# Editing a minibinder against a PIN domain protein

The binder covers a mostly helical surface of a PIN domain-containing protein from Pseudomonadota, where a greasy patch lies among glutamates and short loops. A 73-residue minibinder, it meets this surface with its second and third helices. All structures and binding effects here come from computational prediction, not from laboratory tests.

Target: MSNNVILDASALLVLLKNEPGADMIEPLLGRIIMSSISVSEVAASLLNSDMTLQECQEAILPFISTIVPFNEEQAFLAAELEKQIKDYDLSLADKACLALAQQMKLPLYTANKNWEKLQLEMIKIKLLLQ

Starting binder: SERAERFIAELQGLDVDDWAEYREVLEDFQDLPAELDDAGNPFTDDEHRRLLKLLLDLYRQAMAERRRRRRRQ

Co-folded model of the target and the binder:
Amino acid sequence: MSNNVILDASALLVLLKNEPGADMIEPLLGRIIMSSISVSEVAASLLNSDMTLQECQEAILPFISTIVPFNEEQAFLAAELEKQIKDYDLSLADKACLALAQQMKLPLYTANKNWEKLQLEMIKIKLLLQ
Amino acid sequence: SERAERFIAELQGLDVDDWAEYREVLEDFQDLPAELDDAGNPFTDDEHRRLLKLLLDLYRQAMAERRRRRRRQ
Repeated sequence: MSNNVILDASALLVLLKNEPGADMIEPLLGRIIMSSISVSEVAASLLNSDMTLQECQEAILPFISTIVPFNEEQAFLAAELEKQIKDYDLSLADKACLALAQQMKLPLYTANKNWEKLQLEMIKIKLLLQ
Repeated sequence: SERAERFIAELQGLDVDDWAEYREVLEDFQDLPAELDDAGNPFTDDEHRRLLKLLLDLYRQAMAERRRRRRRQ
């Protein structure tokens, strides 16, 4: 069984900014998988803070072991998840991250406290302690 | 691995004051045929994690200096 983990964009930003909760992620360095859509969200956040695209890549890419493209299987998993989560106002990026976690059967780390309420049978969600 | 420990020791001795210095370290890290020790074996998971933590510390130093420069303006 793989010991890899999935981060959403919020979790990676906690790590990069050294915010409360970063200490839960630091032991996981070298084992981090992210959806390509989550990576795009992190990059967009960093671009808003006067970083060039190259600097965003230099900030992000070293700390992610694998970036997984959003694919057909994930698209249908994300759509299926909508039935369970439509009342929580989750973005496509959130659903892509959840679909990846389900597909890979890996725990998903997030800083978003609202995800604690999600009762998704197939997905283990780990909330960063802030 | 002796190669991993030497690289770790070099990173532990560094301070970076700006992004250009962080980028230089990052380039050295990427040019390592990297995740392999002197015998051609992959670095252990622990060695890899330790190297990434040191790199993260340098990234955070570079970002802190970027924030300080903004406040002076």

## Helix 2 and the acidic patch

What do Y22->E and R23->Q do to the starting binder?

Prediction: The candidate ranks far lower. Binder Y22 hydrogen-bonds to the backbone of target E58, and binder R23 forms a salt bridge with its side chain. Neither replacement keeps a lasting contact, and the added glutamate probably suits this acidic patch poorly.

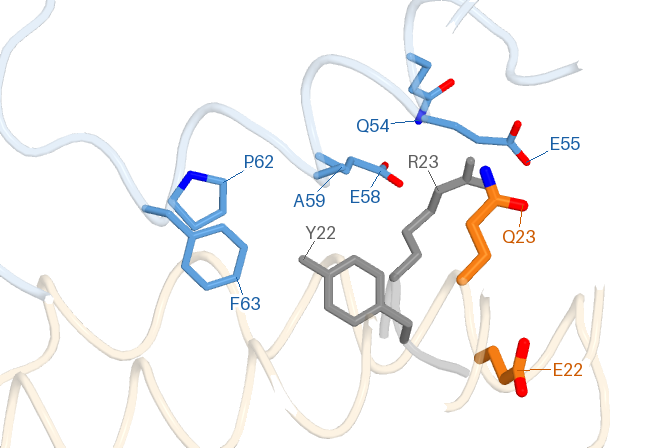
Y22->E and R23->Q near target E55, E58 and P62, with old side chains gray, new ones orange and target residues blue. Only one of the repeated predictions is pictured each time, with dashes for its possible hydrogen bonds; the text counts only contacts that most of the models share.

How does the binder fare with W19->M and D38->A?

Prediction: It is expected to be a stronger binder, and both edits are carried forward. The tryptophan touches target M51, E55, E58 and A59, whereas methionine meets only E55. Binder L56 gains target L16, and position 38 stays off the interface. The contacts do not readily explain the gain.

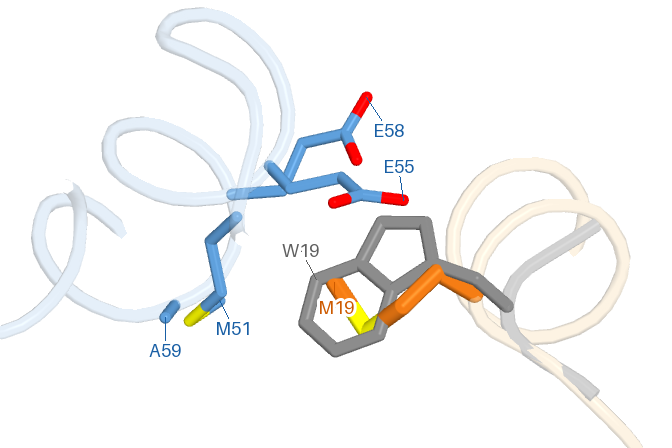
W19->M beside target M51, E55, E58 and A59.

## The greasy patch and its flanks

What follows from R49->I with Y59->W?

Prediction: The pair is computed to be strongly unfavorable. Binder R49 lies against target P27 and L29, but the shorter isoleucine just grazes L29. Tryptophan keeps the tyrosine's contacts with target L16 and A59, adding M51 and a hydrogen bond to the L16 backbone. Lost reach or added bulk could be responsible.

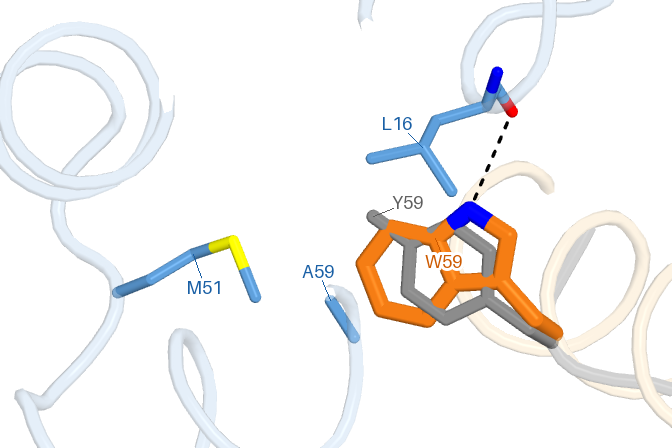
Y59->W among target L16, M51 and A59.

Do M19->F and M63->Q change the picture?

Prediction: The candidate ranks about level with the best design so far and is not kept. Phenylalanine extends position 19 from target E55 to M51 and E58, while polar glutamine largely gives up binder M63's nonpolar contact with M51.

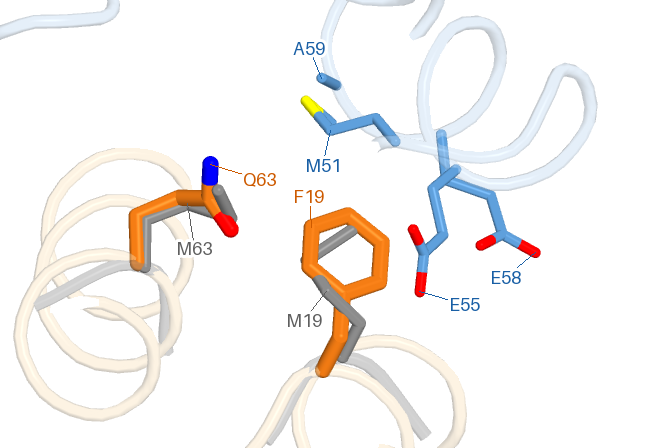
M19->F and M63->Q near target M51, E55, E58 and A59.

What about R23->T, L26->D and M63->Y together?

Prediction: This is expected to be a much weaker binder. Threonine loses the salt bridge to target E58, aspartate gives up leucine's fit against E58 and P62, and tyrosine leaves M51. Binder Y22 also lets go of E58. Negative charge beside that glutamate may contribute.

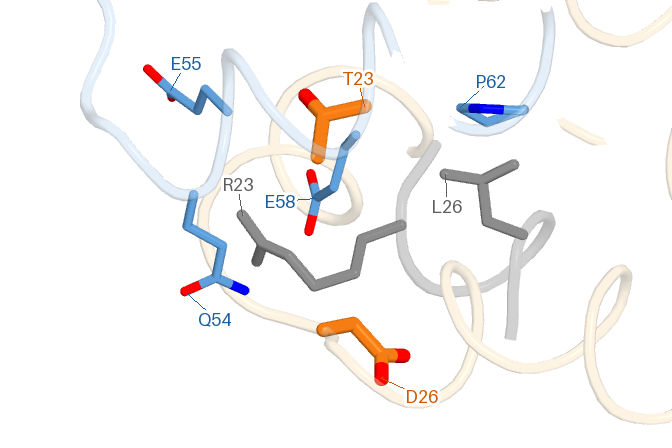
R23->T and L26->D near target E55, E58 and P62.

Where do K53->R, L56->F and R70->K lead?

Prediction: The candidate comes out far behind. Before the edits, binder K53 touches target E26 and L29, L56 nestles among L15, L16 and F63, and R70 pairs with D50. Afterward the binder cannot be placed reliably. Phenylalanine may crowd the patch, but its effect is not isolated.

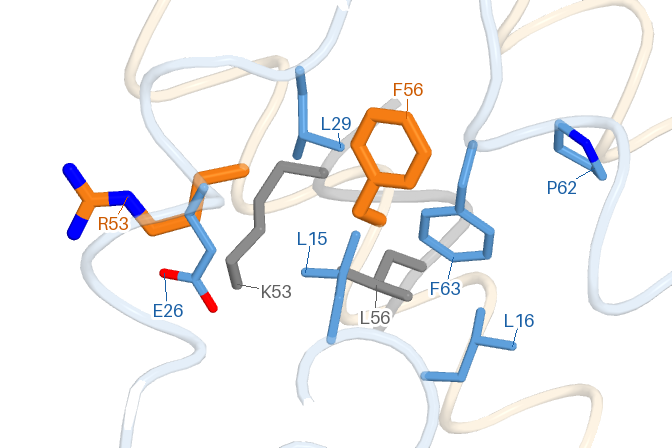
L56->F and K53->R with target L15, L16, E26, L29 and F63.

What happens when G13->A accompanies M19->F?

Prediction: The ranking is essentially unchanged, and neither edit stays. Binder position 13, in helix 1, remains clear of the target. Phenylalanine again adds target M51 and E58, so broader contact here seems to bring little.

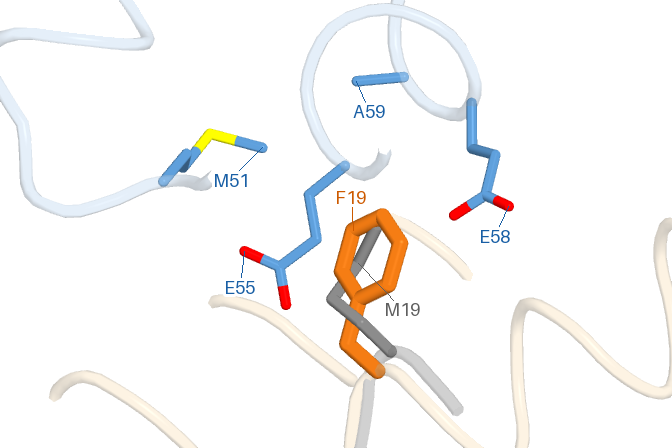
M19->F beside target M51, E55, E58 and A59.

## The rim and positions beyond it

How are R23->E and L52->H received?

Prediction: The candidate is inferior by the score. Glutamate hydrogen-bonds to target Q54 but puts like charge beside E58, where arginine offers a salt bridge. Histidine keeps the leucine's contact with target L29 and bonds to the P62 backbone. Charge repulsion is the likelier cost.

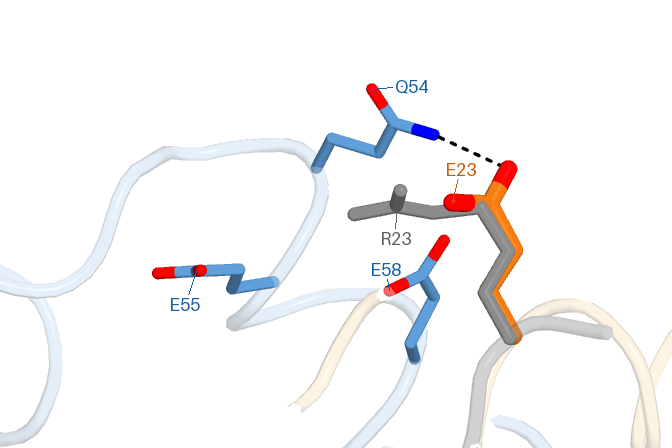
R23->E near target Q54, E55 and E58.

What comes of R23->N, H48->Q and L55->F?

Prediction: The result is a near tie, and the edits are set aside. Neutral asparagine still touches target E58, suggesting that the salt bridge is dispensable in this combination. Glutamine loses a faint contact with target G30, and phenylalanine rests on target F63 as leucine does.

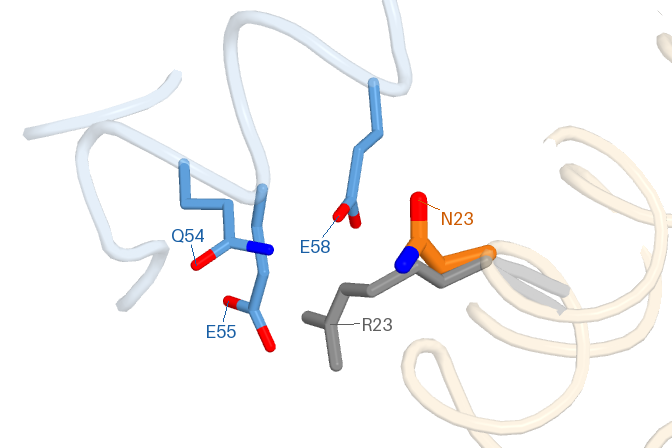
R23->N near target Q54, E55 and E58.

Do V25->A and D28->A make a difference?

Prediction: The candidate ranks about the same and is not adopted. Both positions lie in binder helix 2, and neither engages the target before or after being trimmed to alanine.

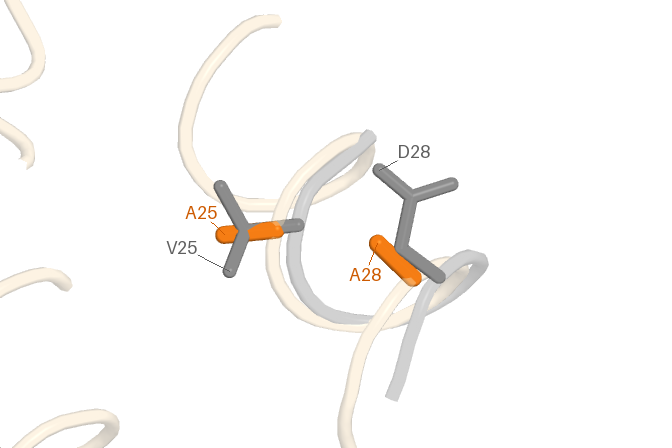
V25->A and D28->A, with no target residue close enough to be drawn.

What is the effect of P33->R, D45->P and H48->N?

Prediction: The candidate ranks higher and becomes the best design so far. Positions 33 and 45 make no lasting target contact, and 48 only brushes target G30 either way. Elsewhere, binder R70 gains a hydrogen bond to the backbone of target D50. Removing a proline from helix 2 and placing one early in helix 3 might favor the fold, but the contacts single out no edit.

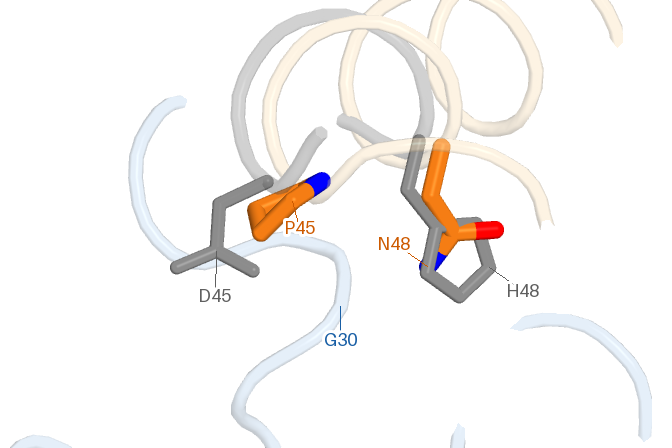
H48->N and D45->P, with target G30.

## The central contacts and their neighbors

How do L26->R, L55->F and L56->I perform?

Prediction: They come out far behind. Arginine keeps target P62 but loses E58, and binder Y22 loses E58 too. Phenylalanine still meets target F63, and isoleucine retains L15, L16 and F63. Since L55->F appears in an earlier tie, suspicion falls on the charge at 26 or the altered branching at 56.

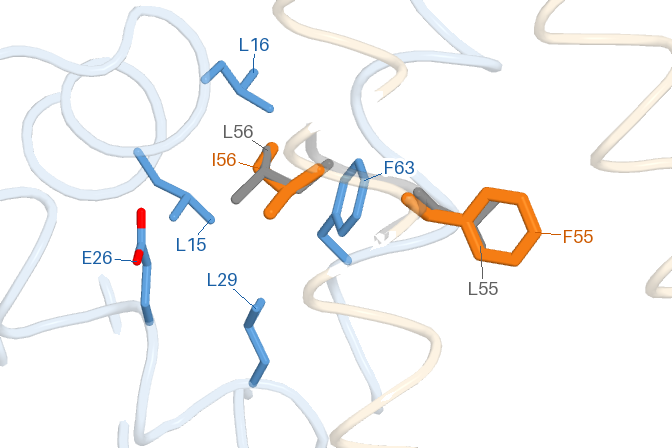
L56->I and L55->F with target L15, L16, L29 and F63.

What results from Y22->H, Y59->V and M63->F?

Prediction: This is expected to be a weaker binder. Histidine loses the tyrosine's hydrogen bond to the target E58 backbone, and valine trades target L16 for F63. Phenylalanine spreads beyond target M51 to L16, L46 and A59, apparently without making up for the two tyrosines.

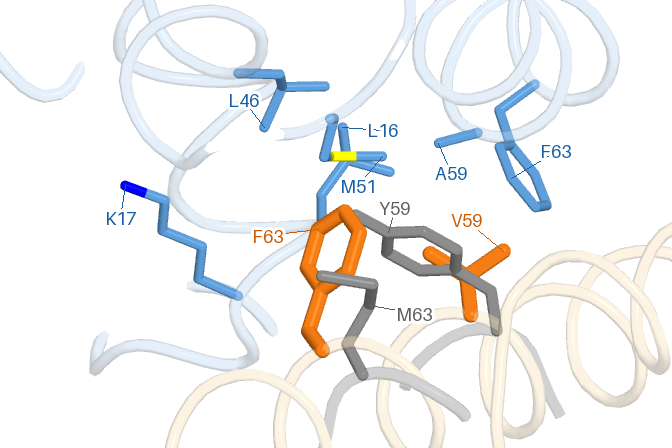
M63->F and Y59->V among target L16, L46, M51, A59 and F63.

Where does a binder with M19->Q, R23->Y and K53->R land?

Prediction: It ranks lower. Glutamine adds a hydrogen bond to the backbone of target E55, and R53 adds a salt bridge to target E26. However, Y23 cannot form arginine's salt bridge with target E58, and binder Y22 and R70 lose their hydrogen bonds to the target backbone. These losses may outweigh the gains.

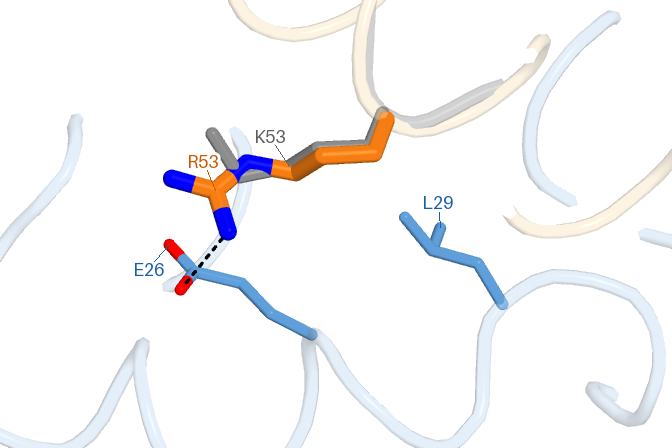
K53->R beside target E26 and L29.

What if M19->F is combined with the reversions A38->D and N48->H?

Prediction: The candidate comes out roughly even and is not kept. Phenylalanine adds target E58 to its E55 contact, position 38 stays away from the target, and 48 still skims G30. Binder R70 loses its bond to the target D50 backbone, so that bond seems inessential here.

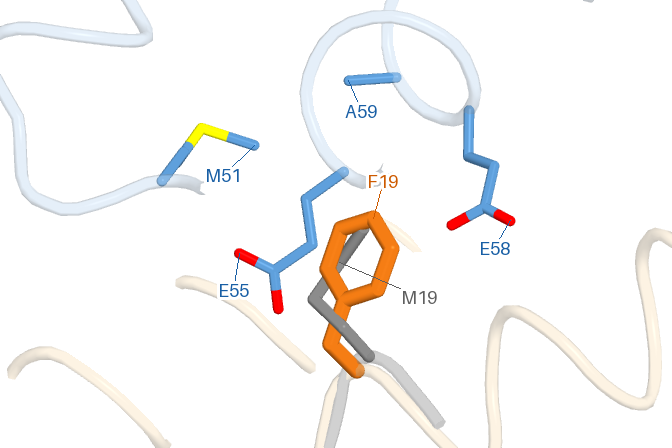
M19->F near target M51, E55, E58 and A59.

How does the interface respond to L52->K and L55->I?

Prediction: The pair is computed to be about neutral, and the leucines stay. Lysine's long chain preserves contact with target L29, adds G30 and hydrogen-bonds to the P62 backbone. Isoleucine still meets target F63. Both sites seem to allow some variety.

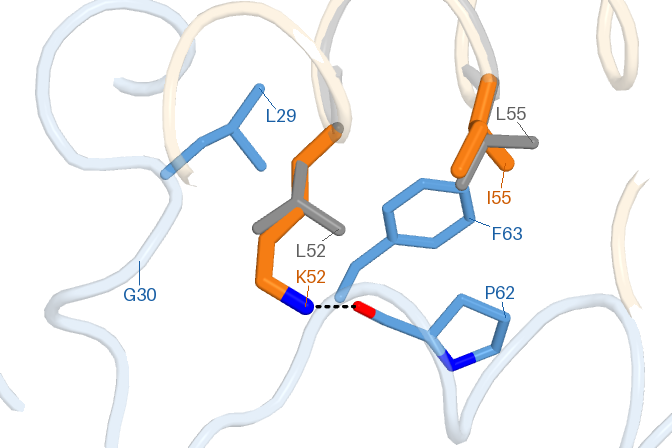
L52->K and L55->I near target L29, G30, P62 and F63.

And what of L26->N, L55->H and R66->Q?

Prediction: The edits are computed to be unfavorable. Asparagine leaves target E58 and scarcely reaches P62, histidine keeps F63, and uncharged glutamine loses the salt bridge to E55. Binder Y22 again loses its backbone hydrogen bond, hinting that L26 helps seat helix 2.

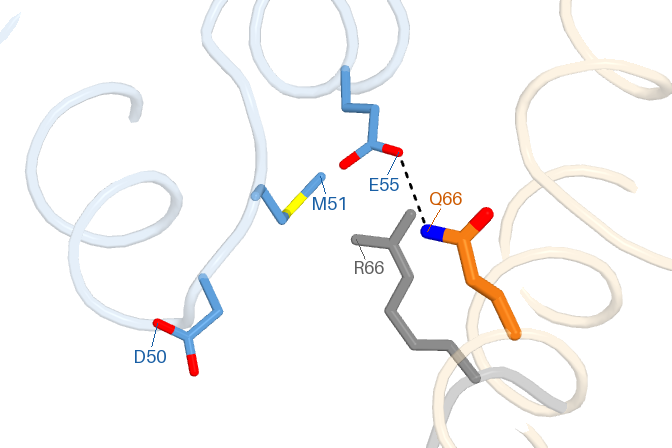
R66->Q near target D50, M51 and E55.

## What this surface asks of a binder

The best design overall carries W19->M, P33->R, D38->A, D45->P and H48->N. It ranks higher than the start, and its interface is predicted with confidence.

Final binder: SERAERFIAELQGLDVDDMAEYREVLEDFQDLRAELDAAGNPFTPDENRRLLKLLLDLYRQAMAERRRRRRRQ

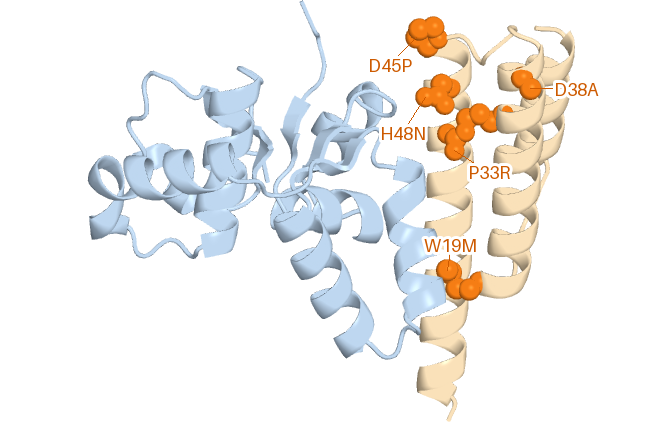
The final complex, with the target pale blue, the binder pale orange and side chains that differ from the start as orange spheres.

The predictions favor a nonpolar center: binder L56 against target L15, L16 and F63, Y59 against L16 and A59, and L26 against E58 and P62. They also favor binder Y22 bonded to the backbone of target E58, since every candidate losing that bond ranks lower.

Around this center, the favored design sets binder R23, R60 and R66 opposite target E58, E26 and E55. R60, never edited, also hydrogen-bonds to target N18 and the L15 backbone. There is some latitude at binder 19 (methionine or phenylalanine), 52 (leucine or lysine) and 55 (leucine, isoleucine or phenylalanine).

The predictions discourage acidic side chains facing target E58, polar or charged replacements for binder L26, and reshaping L56 or Y59, although all these edits come in combinations. Extra contacts alone do not reliably raise a design's ranking.